A binder for this site on 6,7-dimethyl-8-ribityllumazine synthase from Dehalococcoides mccartyi faced a mixed chemical problem: it had to cover aromatic and aliphatic side chains without stranding the charges and polar backbone groups among them. All structures and outcomes here were computed, and none was tested by experiment.

The target sequence: MGKEFSGVLNGQGLKIALVVSRFNEFITSKLLSGAKDSLERHGVSADNTDVAWVPGAFEIPLVAQKLAKSGRYDAVVCLGAVIRGSTPHFEYVSSEVSKGIARVGLDAGLPVIFGVITADSIEQAIERAGTKMGNKGFDAATQAIEVANLMKNLT

The starting design, an 86-residue minibinder: GREELDRKYRDMAYIVQDRRIELIKEGFYDDVINVSYEELFDLSEFDGLSEDELWELFDASRSIKEVYRIGMALQRLYFEKWMASR

Predicted starting complex, target first:
Amino acid sequence: MGKEFSGVLNGQGLKIALVVSRFNEFITSKLLSGAKDSLERHGVSADNTDVAWVPGAFEIPLVAQKLAKSGRYDAVVCLGAVIRGSTPHFEYVSSEVSKGIARVGLDAGLPVIFGVITADSIEQAIERAGTKMGNKGFDAATQAIEVANLMKNLT
Amino acid sequence: GREELDRKYRDMAYIVQDRRIELIKEGFYDDVINVSYEELFDLSEFDGLSEDELWELFDASRSIKEVYRIGMALQRLYFEKWMASR
Repeated sequence: MGKEFSGVLNGQGLKIALVVSRFNEFITSKLLSGAKDSLERHGVSADNTDVAWVPGAFEIPLVAQKLAKSGRYDAVVCLGAVIRGSTPHFEYVSSEVSKGIARVGLDAGLPVIFGVITADSIEQAIERAGTKMGNKGFDAATQAIEVANLMKNLT
Repeated sequence: GREELDRKYRDMAYIVQDRRIELIKEGFYDDVINVSYEELFDLSEFDGLSEDELWELFDASRSIKEVYRIGMALQRLYFEKWMASR
């Protein structure tokens, strides 16, 4: 039988970058808090957690790429909010951000986690940036730890 | 009302991005990525401005950084009014 590979949720020794968009700050600051909470609970020291603030979700892939290619991190977590507007741009914008983040991870060979809320209203977005059990930032950071550890086992 | 404020809030990011694209096509430098947190996110100079005054600044700006800053100030204004409109 071949090997089974998995990632544990022990974040000790991991270096994580968080990319956080400023637009929708009332929501994205809660995603950041949730992500930091997950990292702390899973043993990632505060000294090993870096935060980069960007203007909006559109800037996330570019900044994530710079961080992912720097050699300084085991994973990058992207945090933002894309909320449906009055025009048909929502699907295009959310798709471009999602595809951009995915491409960065593939190009860099590094976990780059999509922790961006896509929502139809302010109320829906607030609900998805709630406590740790309902916080997309918390969940994204947890995934980052798991995948970062998995990647280390695949070498 | 509350519903209109919700729409104005939600639309703001798209309006800013469209304006950014227009300015890039007109040859203006895309200066938002390399700006410090304090420079980009300190919106205190916009405190007390009306919606109309903020839109006048937005429309007149030829700086992509300032377009983002003014757009965030408008979004803050809409969110604050939306919260107050229980």

At the outset, the binder's first helix ran past target I122, the loop from I83 to S86, F23 and E59. Its second helix covered target W53, while its fourth met target F23, N24 and F26.

The first variant, A13Y/V35L, was predicted to strengthen binding and became the best design so far. In the first helix, alanine had touched only target F23. Tyrosine kept that contact, reached target G56 and hydrogen-bonded to the backbone of target F58. Binder loop position 35 had no steady contact before or after, so the tyrosine probably supplied the gain, though it was not tested alone.

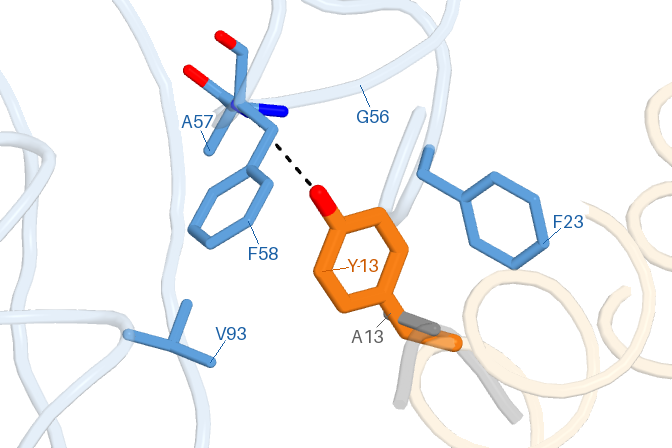
A13Y beside target F23, G56 and F58, with the old side chain gray, the new one orange and target residues blue. Each close-up shows one of several predicted models, with close polar atoms joined by dashes; the text counts only contacts that most of the models share.

The predicted effect of Y13A/G71Y was much weaker binding. No reliable pose emerged. The variant gave up the reach of Y13 and put a large ring in the fourth helix, where glycine had just grazed target F23. Lost contacts, crowding or both could have been responsible.

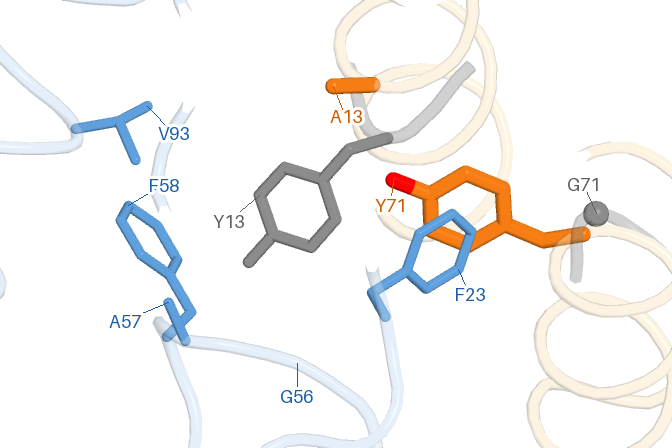
Y13A/G71Y laid onto the earlier design's pose, near target F23, G56 and F58.

Our model estimated that Y13A/Q75E greatly diminished binding, and it could not place the binder confidently. Q75, in the fourth helix, had hydrogen-bonded to the side chain and backbone of target N24. Glutamate has a similar shape but carries a charge and lacks the amide's donor. That may have hurt, although the loss of Y13 confounded the comparison.

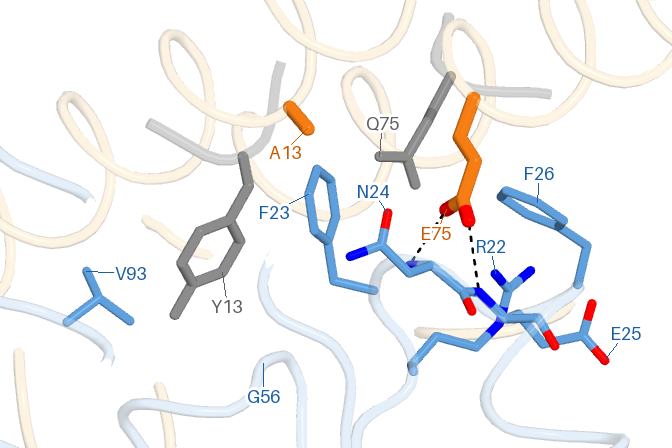
Q75E and Y13A with target F23, N24 and G56.

The F41R/M72G variant was a weaker predicted binder than the best design so far, and its pose was uncertain. F41, in the second helix, had rested against target R22 and W53, and M72, in the fourth, against target R22, F23 and P55. Arginine plausibly brought like charges together, while glycine removed a nonpolar side chain and may have loosened its helix.

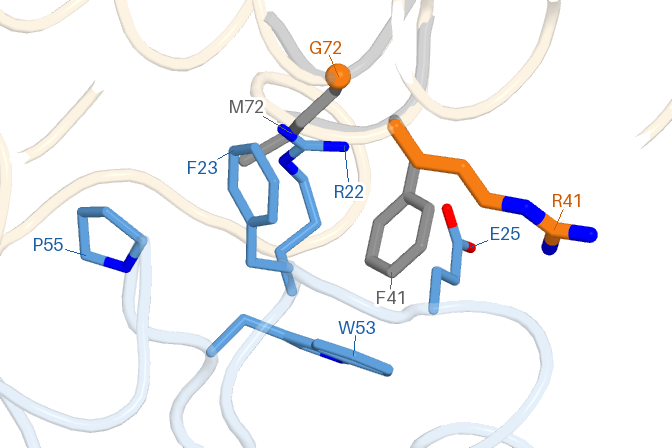
F41R/M72G among target R22, F23, W53 and P55.

I33D/Q75K weakened computed binding sharply and left no trustworthy pose. Binder loop residue I33 had lain against target L62 and V63, poor partners for a carboxylate. Lysine at 75 could donate hydrogen bonds to target N24, but its side chain could not accept them. Either new charge might have been costly to bury.

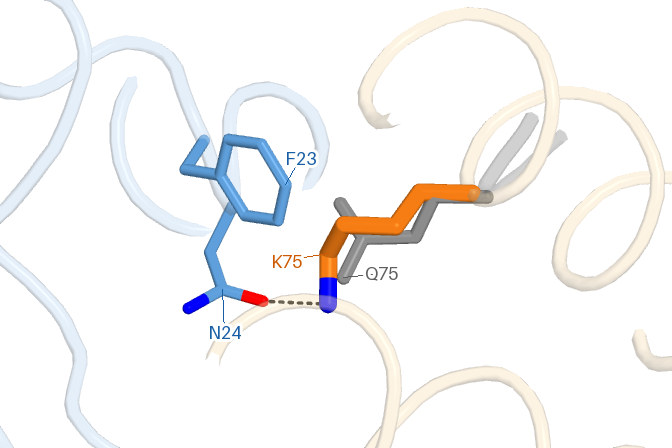
Q75K next to target F23 and N24.

The expected effect of V32D/A60E was binding neither stronger nor weaker, and the edits were not kept. Binder loop position 32 lost its contact with target P55, and neighboring I33 left target L62 and V63. Position 60, in the third helix, had no lasting contact either way. These loop contacts seemed dispensable, which cast more suspicion on Q75K in the previous variant.

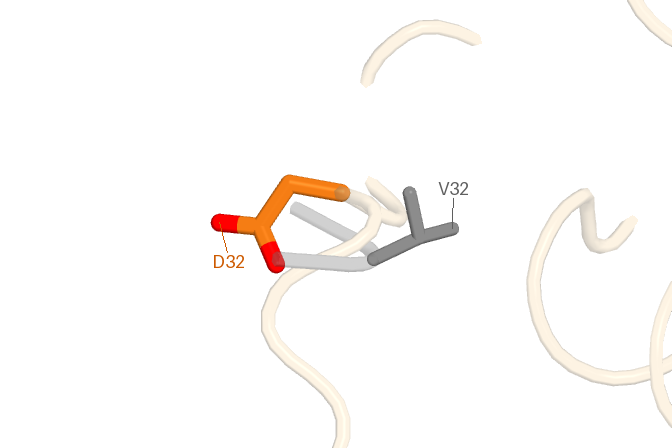
V32D, with the old binder laid onto the new pose and no target residue close enough to draw.

Our model estimated that Y14F/Q17I boosted binding, making it the best design so far. Both positions lay in the first helix. Without the hydroxyl, residue 14 lost its hydrogen bond to the backbone of target I83, but the ring stayed against target G85, H89, F90 and V93 and added V82. Q17 had lacked a steady partner, whereas isoleucine brushed target V93. A more nonpolar face may have suited this patch, but neither edit was isolated.

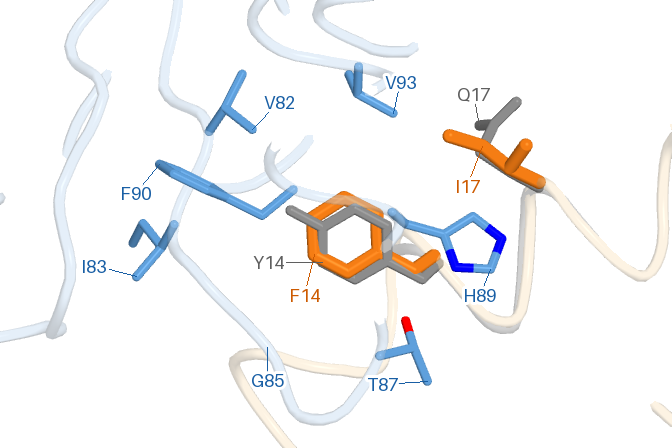
Y14F/Q17I facing target V82, I83, H89, F90 and V93.

The R10W/F14Y variant was a far weaker binder in the prediction. R10, in the first helix, had hydrogen-bonded to the backbone of target R84. Tryptophan lost that bond and spread toward target N24, S121 and A125, while binder Y9 lost its hydrogen bond to target N24. Since Y14 regained its bond to target I83, the bulky indole was the likelier cause.

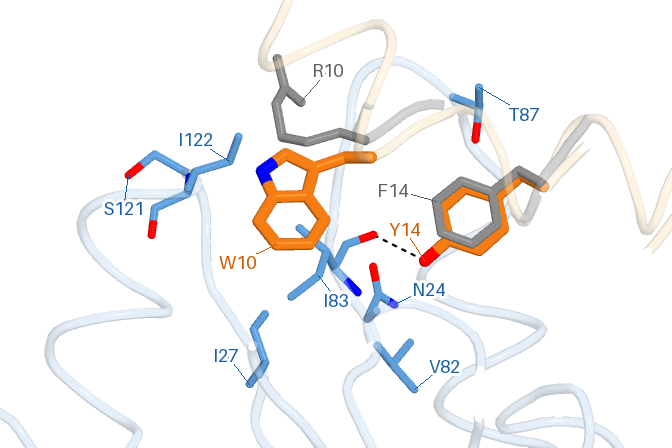
R10W/F14Y with target N24, I83, S121 and I122.

Y13D/L40V weakened modelled binding. Y13 had by then been hydrogen-bonding to target E59 and the backbone of target A57 and F58. Aspartate, short and like-charged to E59, retained only the contact with target F23. In the second helix, valine preserved the backbone hydrogen bond from position 40 to target R22 but lost leucine's contacts with target W53 and P55. Both replacements apparently lacked reach.

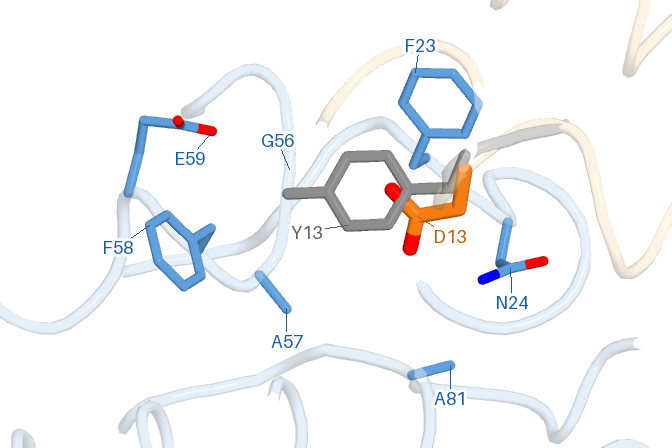
Y13D near target F23, A57, F58 and E59.

The predicted effect of R7Y/L40F was little change in binding, and neither edit was carried forward. In the first helix, R7 had only skimmed target S86, whereas tyrosine settled against target G85 and S86. Phenylalanine at 40 kept target P55 but lost R22 and W53. A gain may have offset a loss, or both effects may have been small.

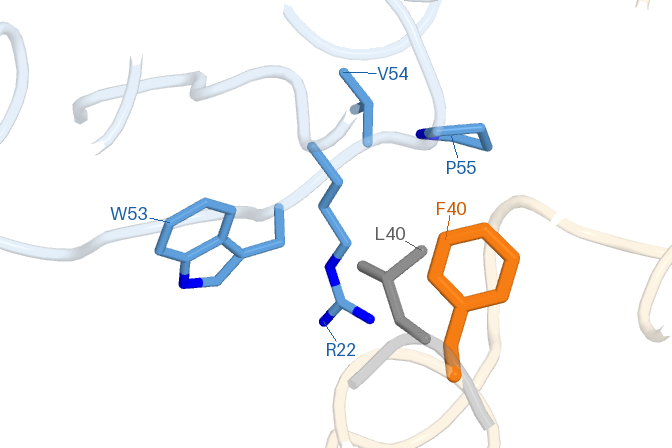
L40F beside target R22, W53 and P55.

Our model estimated that F14Y/R76Q greatly boosted binding, and this became the best design so far. The restored hydroxyl again bonded to the backbone of target I83. In the fourth helix, R76 had made no steady contact, and glutamine lightly touched target R22, so removing the positive charge may have eased repulsion. Binder I17 also came to rest on target F58. The contacts did not fully explain so large a gain, and because Y14 had been removed in one improvement and restored in another, it could not be given the credit.

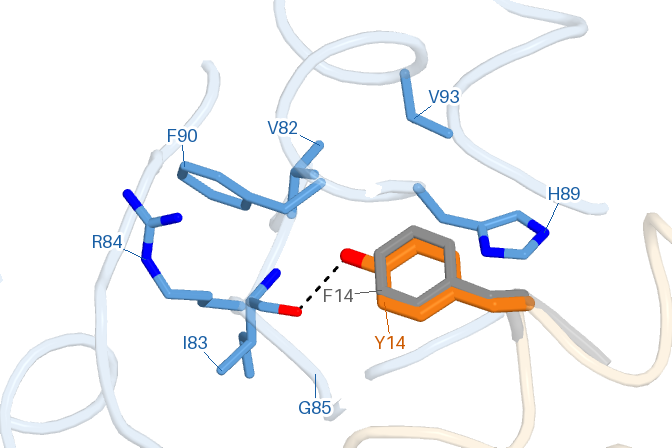
F14Y with target I83, G85, H89 and V93.

The Y68Q/G71A variant was computed to bind more weakly than the best design so far. In the fourth helix, Y68 had spanned target F23 and P55, whereas glutamine met only P55. Alanine at 71 made fuller contact with target F23 than glycine had, but binder M72 lost target P55. An added methyl group seemingly could not make up for a lost aromatic ring.

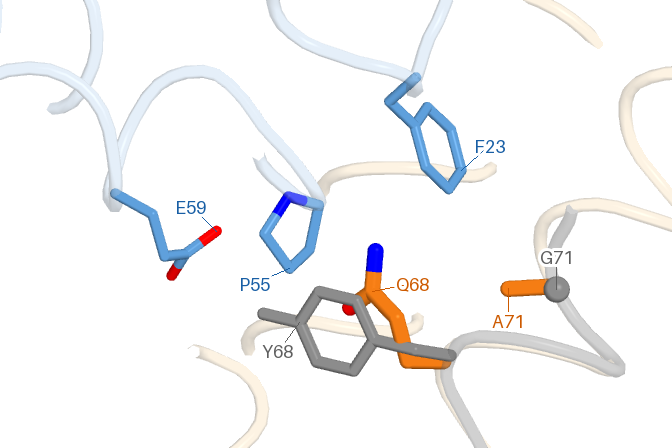
Y68Q/G71A near target F23, P55 and E59.

L40K/Q75N was predicted to weaken binding severely. Lysine held none of leucine's contacts with target R22, W53 and P55, perhaps because its charge suited neither the arginine nor the rings. Asparagine at 75 still touched target F23 but no longer hydrogen-bonded to target N24. The same amide on a side chain one carbon shorter apparently fell short, though the cost could not be divided between the edits.

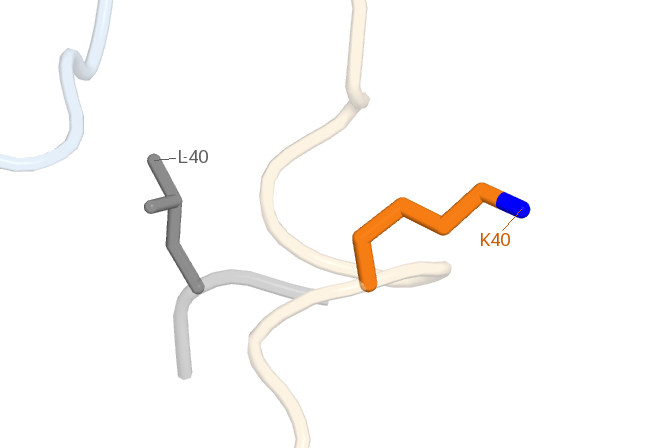
L40K, with the old binder laid onto the new pose and no target residue near enough to show.

The expected effect of Y13A/I17A was much weaker binding. Alanine at 13 kept target F23 but lost G56 and the hydrogen bonds to the backbone of target A57 and F58. Alanine at 17 no longer reached target F58 either. Trimming these side chains, one helical turn apart, probably loosened the first helix's hold on that patch.

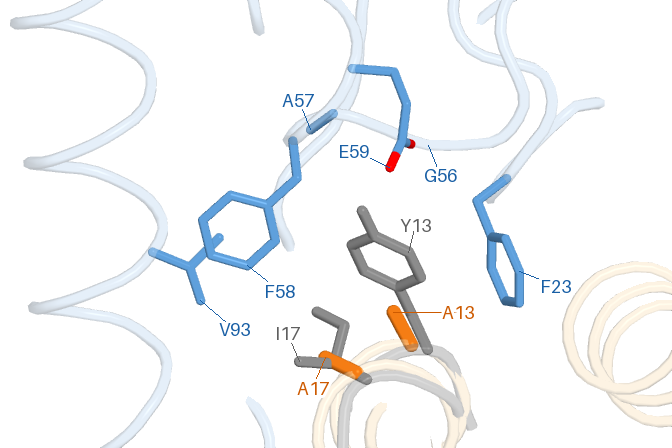
Y13A/I17A opposite target F23, G56, A57 and F58.

Our model estimated that Y9W/Y14K greatly diminished binding, with no dependable pose to inspect. Y9, in the first helix, had hydrogen-bonded to target N24 and leaned on target I122, and tryptophan offered more bulk without the hydroxyl. Lysine at 14 put a flexible, charged chain where a ring had met target G85, H89 and V93. Either change could have spoiled the fit.

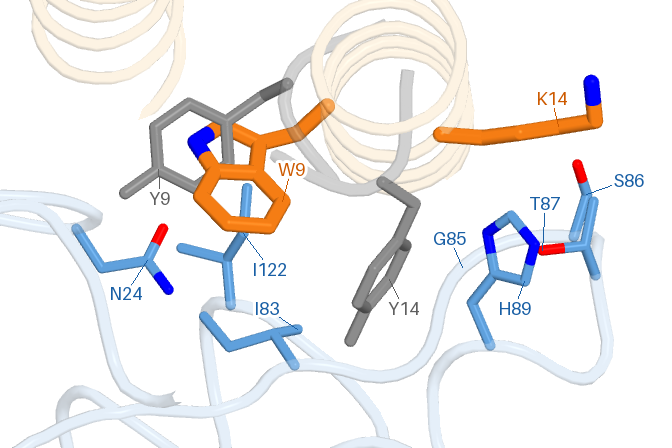
Y14K and Y9W with target N24, I83, H89 and I122.

The best design overall came from the F14Y/R76Q variant. It differed from the start by A13Y/Q17I/V35L/R76Q and was predicted to bind far better.

Its sequence: GREELDRKYRDMYYIVIDRRIELIKEGFYDDVINLSYEELFDLSEFDGLSEDELWELFDASRSIKEVYRIGMALQQLYFEKWMASR

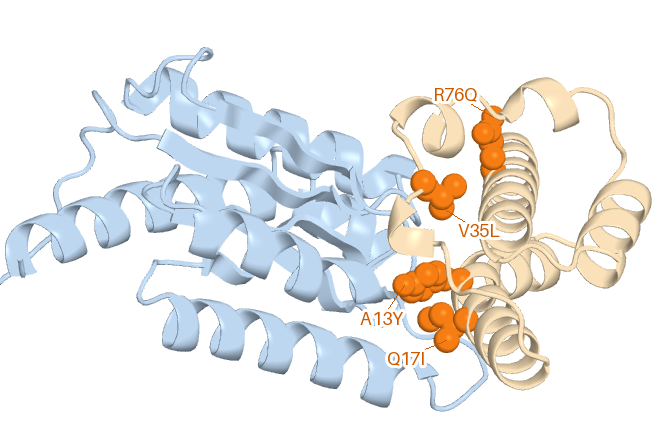
The whole final complex, with the target pale blue, the binder pale orange and side chains changed from the start as orange spheres.

Because edits always came in pairs, the preferences at single positions remained inferences. The predictions favored a first helix whose long side chains combined packing with hydrogen bonds to the target's backbone: Y13 reaching target A57 and F58, and R10 reaching target R84. Beside them they favored an aromatic ring at binder position 14, against target H89 and V93, and a branched nonpolar side chain at 17, against target F58.

Elsewhere they favored binder Y68 and M72 around target F23 and P55, binder L40 and F41 over target R22 and W53, and a neutral amide of glutamine's length at 75 for target N24. A neutral residue at binder position 76 may also have helped, while the loop contacts at 32 and 33 appeared to matter less. The changes to avoid were short side chains at binder position 13, added bulk at 9, 10 or 71, loss of nonpolar surface at 17, 68 or 72, and charge at 14, 40, 41 or 75.